The binder covers a patch of a bacterial acetyltransferase of the GNAT family, made up of a helix face, the strands beside it and nearby loops. The binder, a 64-residue minibinder, meets this surface with two helices and a C-terminal loop. All structures and outcomes described here come from computation rather than measurement.

Target sequence: MTSVDVHYLQILSLATLKSKALPEKYQDRVQLIEAQRPQPELNRYLYAAVGGDWYWTDRLSWSYQQWLDAISGPNHRTFICYLDGTPAGYFELHKHPQADVEISYFGLLPDAYGLGLGGWLLTRCIQEAFDWGASKVWVHTCTLDHPAAMANYKARGMWHYHTEKEQRDTSQPSPGPWQGANRPRIEPPAR

Starting binder sequence: MFEGMTPEQFERLLDRLVERIDELEDAGRYREALALARFYMAALAAYHELADRIGYVQRLRRPR

Structure prediction before any mutation:
Amino acid sequence: MTSVDVHYLQILSLATLKSKALPEKYQDRVQLIEAQRPQPELNRYLYAAVGGDWYWTDRLSWSYQQWLDAISGPNHRTFICYLDGTPAGYFELHKHPQADVEISYFGLLPDAYGLGLGGWLLTRCIQEAFDWGASKVWVHTCTLDHPAAMANYKARGMWHYHTEKEQRDTSQPSPGPWQGANRPRIEPPAR
Amino acid sequence: MFEGMTPEQFERLLDRLVERIDELEDAGRYREALALARFYMAALAAYHELADRIGYVQRLRRPR
């Protein structure tokens, strides 16, 4: 078990959003599309593919029904970023009471790292949350996440307001997307 | 390495690192941005260790 920090960040309005434009070379190649029908297989794939190297593990053992319950209904939205027709990243939004909107998951697939998409995707994520009626938008991220995540949140105008400590089992590398189809292991982020 | 920095000095450093990482990404210098992001996370950890040790309470604040 290892103690990790979980940082909480928030933004209260679009007025303080520091937007980042989509790089011009991607204008006709990138689409952001909302998944309007709940499909647990899709969300599990994205969760595993985006988070597989970053200890996104809590939901991997969920049943189909647990996934369906989590992604259905008027308080959940899933958006998928496609580059050249292929998933490149995604985010999920969850609306809490009093229009408090959480960015539940946000990230790029590994083959989309280093292309300049993260800042734009987070810009769109925050915009979609406020367009949905958010009174505030917040996220939490831990020190086992991709090292650029915190900087991206802050660069878009979110600010840190709270940290918690959690215990995490890091004795093994993060499991990757699934057995038999994991990417070749790169250096673990938490060492 | 960060010996002698006040929490406020740390906070200014962290803000400048975020700005620089964003600038590097705008310039297409993604490997440099990632390397600086790793350094930023180390500085952030040192800041939180200092804040915990001296009882510094980070105030909720909007970006400057």

## Candidate 1: G28Y and A35M

In the starting binder, neither Gly28, in the loop between the helices, nor Ala35, in the second helix, touches the target consistently. Replacing both is predicted to stabilize the complex, and the mutations are kept. Tyr28 lies against the target's Lys25 and Leu115, while Met35 makes no lasting contact. The ring probably supplies the gain by covering nonpolar surface, although it is not tested alone.

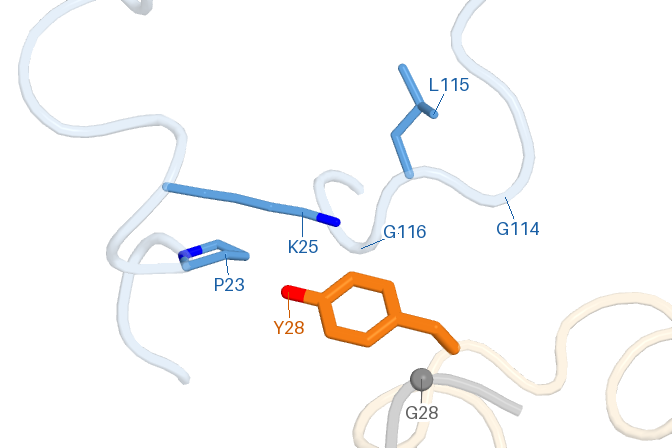
G28Y near target Pro23, Lys25, Gly114, Leu115 and Gly116, with the old side chain gray, the new one orange and target residues blue. These views use one predicted model apiece and draw its polar contacts as dashes; the text counts only contacts that most of the models share.

## Candidate 2: Y30L and R38W

In the binder's second helix, Tyr30 rests on target Gly114 and Arg38 on target Pro147. Compared with the best design so far, this candidate is predicted to destabilize the complex. Leu30 adds target Leu115, and Trp38 reaches the target's tail from Ile186 to Pro189, while binder Ile21 loses target Ala151. The mostly added contacts do not explain the setback.

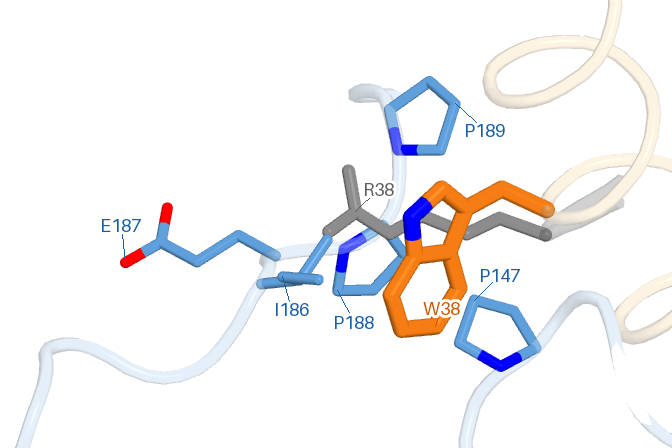
R38W with target Pro147, Ile186, Glu187, Pro188 and Pro189.

## Candidate 3: A37V and R62Y

Binder Ala37 sits against target Pro147 and Ala148, and Arg62, in the C-terminal loop, grazes target Trp159. A large destabilization is predicted. Val37 keeps both neighbors and Tyr62 lies on Trp159, but the binder shifts, and its Ile21 and Tyr28 lose their contacts. A branched side chain may be too bulky at position 37.

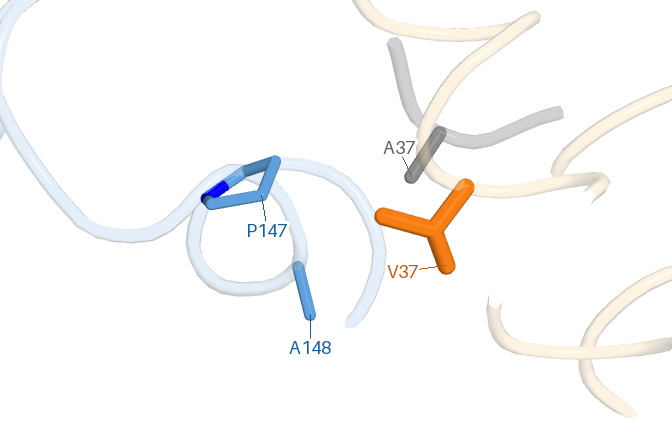
A37V beside target Pro147 and Ala148.

## Candidate 4: D26S and Y28F

Asp26, in the binder's first helix, forms a salt bridge with target Lys20, and Tyr28 covers target Lys25 and Leu115. Predicted stability is essentially unchanged, and neither mutation is kept. Ser26 hydrogen-bonds to Lys20, while Phe28 retains the tyrosine's partners and adds target Pro23 and Gly116. The ring seems to matter more than its hydroxyl.

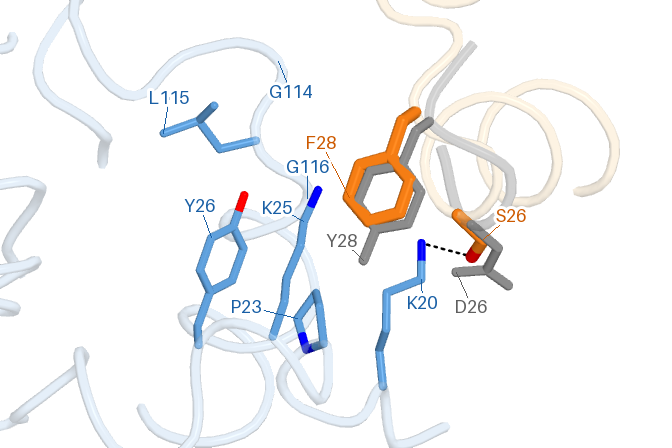
Y28F and D26S with target Lys20, Pro23, Lys25, Tyr26, Gly114, Leu115 and Gly116.

## Candidate 5: A37L and R62L

Leucine replaces both binder Ala37, which touches target Pro147 and Ala148, and Arg62, at the edge of target Trp159. The pair is predicted to destabilize the complex severely. No reliable binding arrangement emerges, so contacts cannot be read. Crowding at position 37 would fit the valine result, but both candidates also remove Arg62.

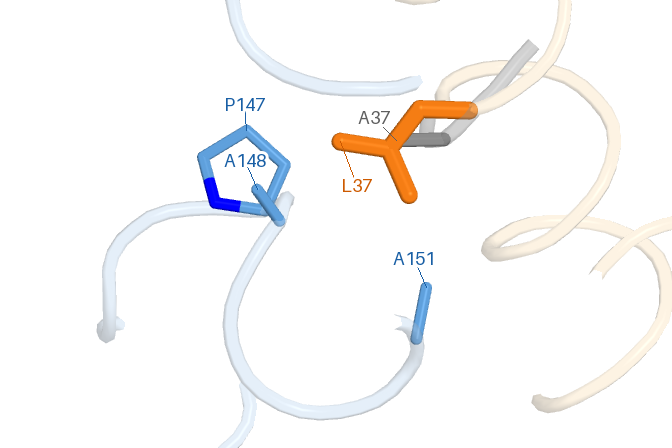
A37L near target Pro147, Ala148 and Ala151.

## Candidate 6: D22Q and Y28D

Binder Asp22, in the first helix, pairs with target Lys20 and Arg156 and touches Ala155; binder Tyr28 lies on target Lys25 and Leu115. The prediction is a less stable complex. Gln22 keeps only a hydrogen bond to Arg156, and Asp28 finds no regular partner. Losing the salt bridges, the ring or both is the likely cost.

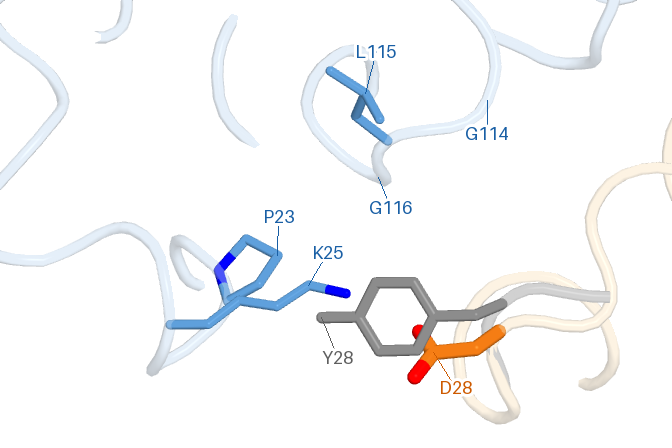
Y28D near target Pro23, Lys25, Gly114, Leu115 and Gly116.

## Candidate 7: Y30H and H48L

Binder Tyr30 contacts target Gly114, while His48, further along the second helix, only brushes target His7, His160 and Thr163. These mutations are predicted to stabilize the complex, and both join the best design so far. His30 stays on Gly114, and Leu48 settles against His160. A nonpolar side chain may fit that strand surface better, though the two effects are not separated.

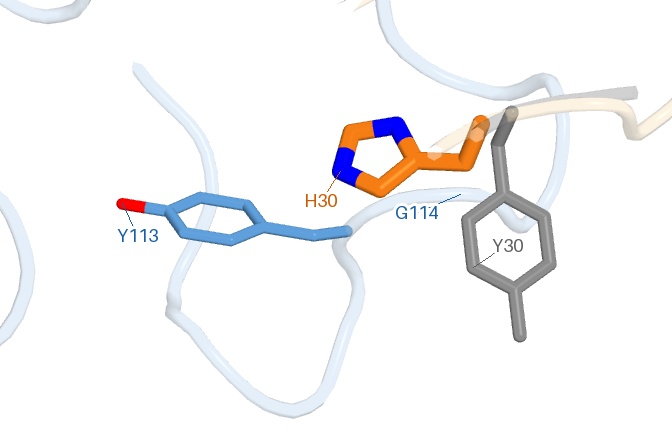
Y30H beside target Tyr113 and Gly114.

## Candidate 8: D22Y and L48T

Here the binder gives up Asp22, bridged to target Lys20 and Arg156, and Leu48, which lies on target His160. The complex is predicted to be strongly destabilized. Tyr22 touches target Ala151, Asn152 and Ala155 and hydrogen-bonds to Asn152, while Thr48 scarcely reaches the target. These new contacts apparently cannot replace the charge pairing and the leucine's packing.

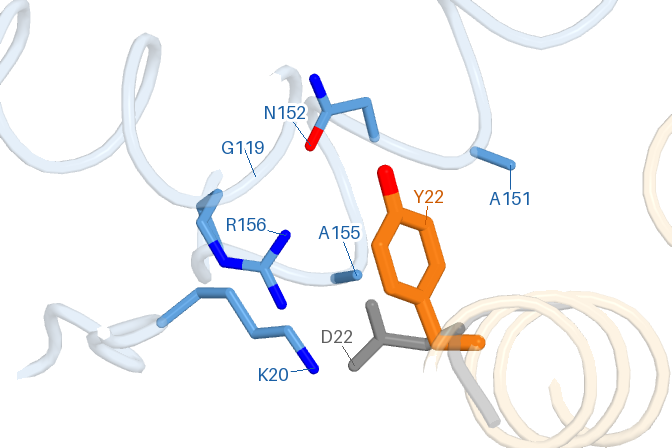
D22Y with target Lys20, Gly119, Ala151, Asn152, Ala155 and Arg156.

## Candidate 9: V18I and E25K

In the binder's first helix, Val18 packs against target Lys154 and Ala155, and Glu25 skims target Gly114. Changing them is predicted to destabilize the complex. Ile18 adds target Ala151 and the binder's new Lys25 makes only glancing contacts, while binder Tyr28 loses target Lys25 and binder Ala37 loses target Pro147. Extra bulk may disturb the fit, or the positive charge may suit this basic region poorly.

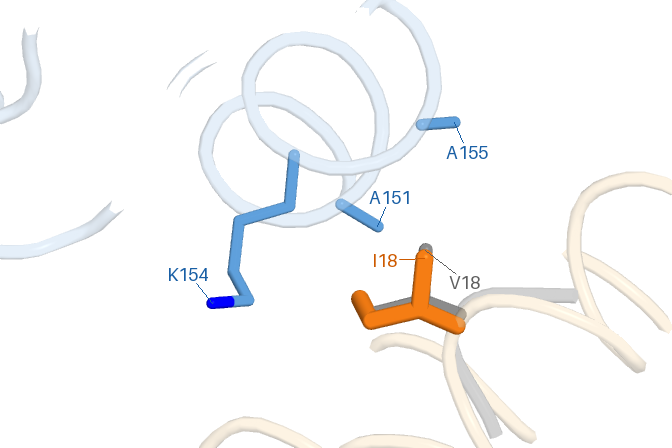
V18I with target Ala151, Lys154 and Ala155.

## Candidate 10: R61K and R62I

In the binder's C-terminal loop, Arg61 lightly touches target Trp159 and His160, and Arg62 now rests on Trp159. The mutations leave predicted stability about the same and are not retained. Lys61 grazes Trp159, and Ile62 has no persistent contact. Arg62 thus appears dispensable, which points toward position 37 as the trouble in candidates 3 and 5.

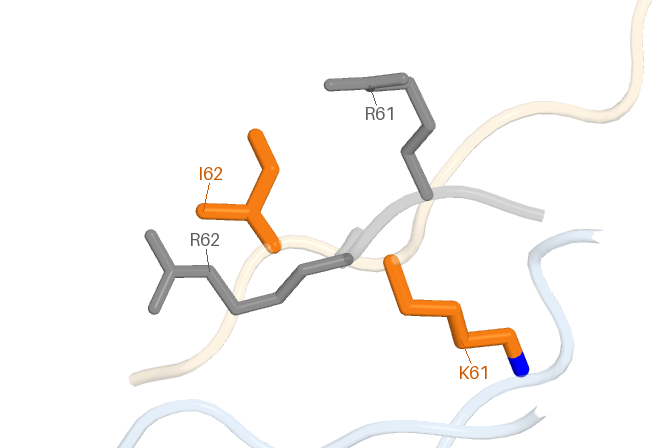
R61K and R62I, with the old binder laid onto the new pose and no target residue close enough to be drawn.

## Candidate 11: Y28I and L60F

Binder Tyr28 covers target Lys25 and Leu115, whereas Leu60, in the C-terminal loop, makes only slight contact with target Trp159 and His160. Sharp destabilization is the predicted result. The binder takes up no dependable position, leaving the cause uncertain. Branched isoleucine may be a poor substitute for a flat ring, or phenylalanine may not fit at position 60.

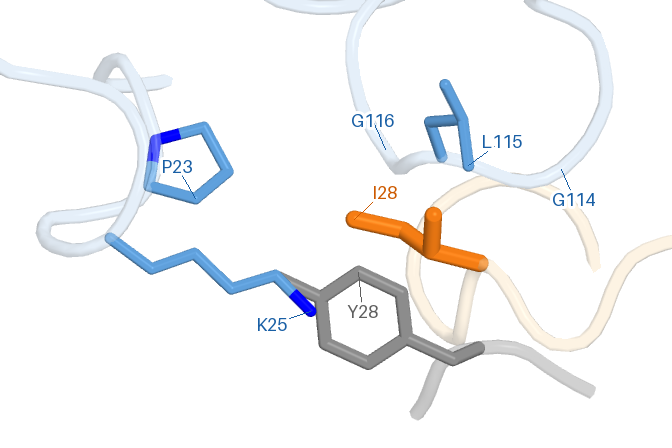
Y28I, with the variant laid onto the earlier design's pose, near target Pro23, Lys25, Gly114, Leu115 and Gly116.

## Candidate 12: V18A and L48H

This candidate shortens binder Val18, which contacts target Lys154 and Ala155, and restores histidine in place of Leu48, the partner of target His160. It is predicted to destabilize the complex greatly. Ala18 touches only target Ala151, and His48 lies on target His7 and Thr163 instead of His160. Both changes plausibly give up useful nonpolar packing, which a new salt bridge from binder Asp15 to target Lys154 does not offset.

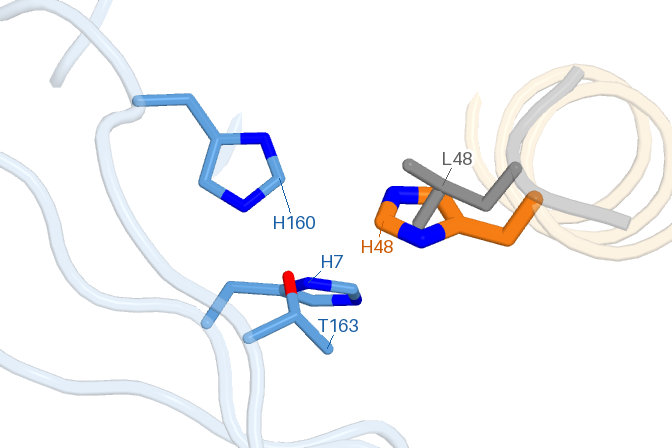
L48H with target His7, His160 and Thr163.

## Candidate 13: Y28E and L60H

The binder residues replaced are again Tyr28, on target Lys25 and Leu115, and Leu60, at the margin of target Trp159 and His160. Predicted stability falls. Glu28 forms a salt bridge with Lys25 but leaves Leu115, and His60 hardly touches Trp159. A charge pair seems to be worth less here than aromatic packing.

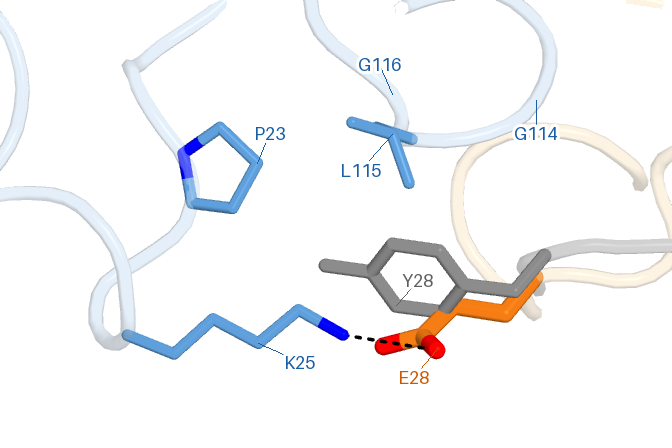
Y28E near target Pro23, Lys25, Gly114, Leu115 and Gly116.

## Candidate 14: E25D and L44Y

Binder Glu25 lies just within reach of target Gly114, and Leu44, in the second helix, packs against target His7 and Met150. Together the mutations are predicted to destabilize the complex. Asp25 grazes target Lys20, while Tyr44 keeps the leucine's partners and adds a hydrogen bond to target His160. However, binder Tyr28 and Ala37 lose target Leu115 and Pro147, respectively, so the larger ring may unseat the helix.

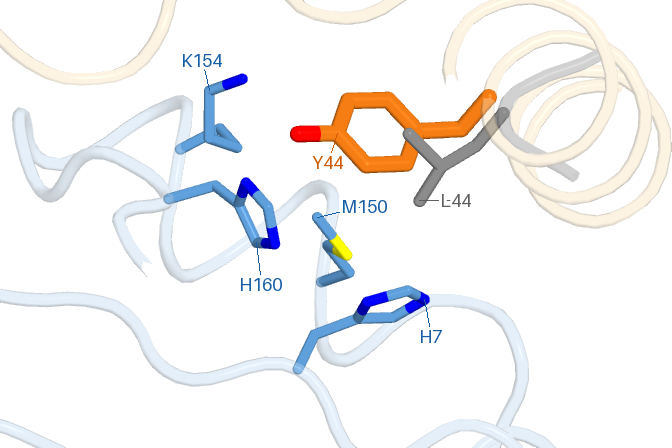
L44Y with target His7, Met150, Lys154 and His160.

## Candidate 15: L60D and R61N

Binder Leu60 and Arg61 both make only marginal contact with target Trp159 and His160. Exchanging them is predicted to stabilize the complex, and both mutations are kept. Asp60 forms a salt bridge with target Lys154, rests on Trp159 and makes a backbone hydrogen bond to it. Asn61 hydrogen-bonds to Trp159 and the backbone of His160, and lies against target Tyr161. These short polar residues probably fasten a loosely held loop to the strand.

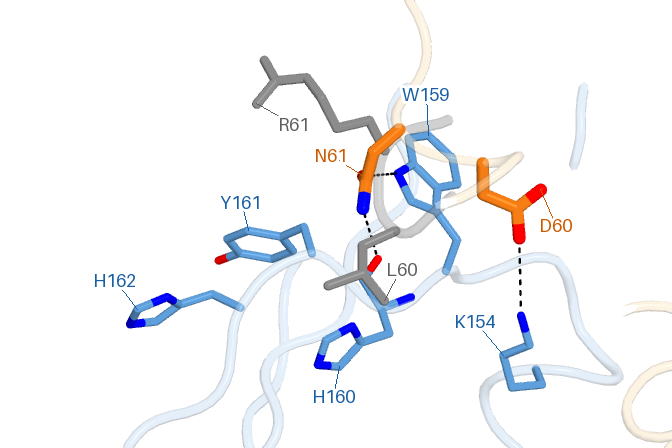
R61N and L60D with target Lys154, Trp159, His160, Tyr161 and His162.

## What the predictions favor

Candidate 15 is the best design overall. It carries G28Y, Y30H, A35M, H48L, L60D and R61N, has a confidently modelled interface, and is predicted to form a far more stable complex than the starting binder.

Final binder sequence: MFEGMTPEQFERLLDRLVERIDELEDAYRHREALMLARFYMAALAAYLELADRIGYVQRDNRPR

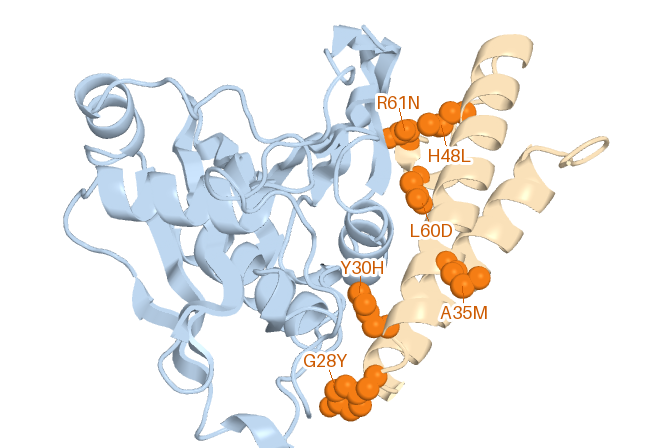
The whole final complex, with the target pale blue, the binder pale orange and side chains that differ from the start as orange spheres.

Because mutations come in pairs, preferences at single positions remain inferences. At the center, the predictions favor close, largely nonpolar packing on the target from Pro147 to Ala155, supplied by binder Val18, Ile21, Leu34, Ala37, Tyr40, Met41 and Leu44. Around it, they favor an acid at binder position 22 for target Lys20 and Arg156, an aromatic ring at 28 for target Lys25 and Leu115, and leucine at 48 for target His160. Short polar residues at binder positions 60 and 61 suit target Lys154 and the Trp159 strand, while positions 26 and 62 appear more tolerant.

The predictions argue against enlarging binder Ala37 or Leu44, resizing Val18, removing the charge at 22, giving up the ring at 28 or placing a polar residue at 48. Added contacts seem to offer little when they cost the packing already in place.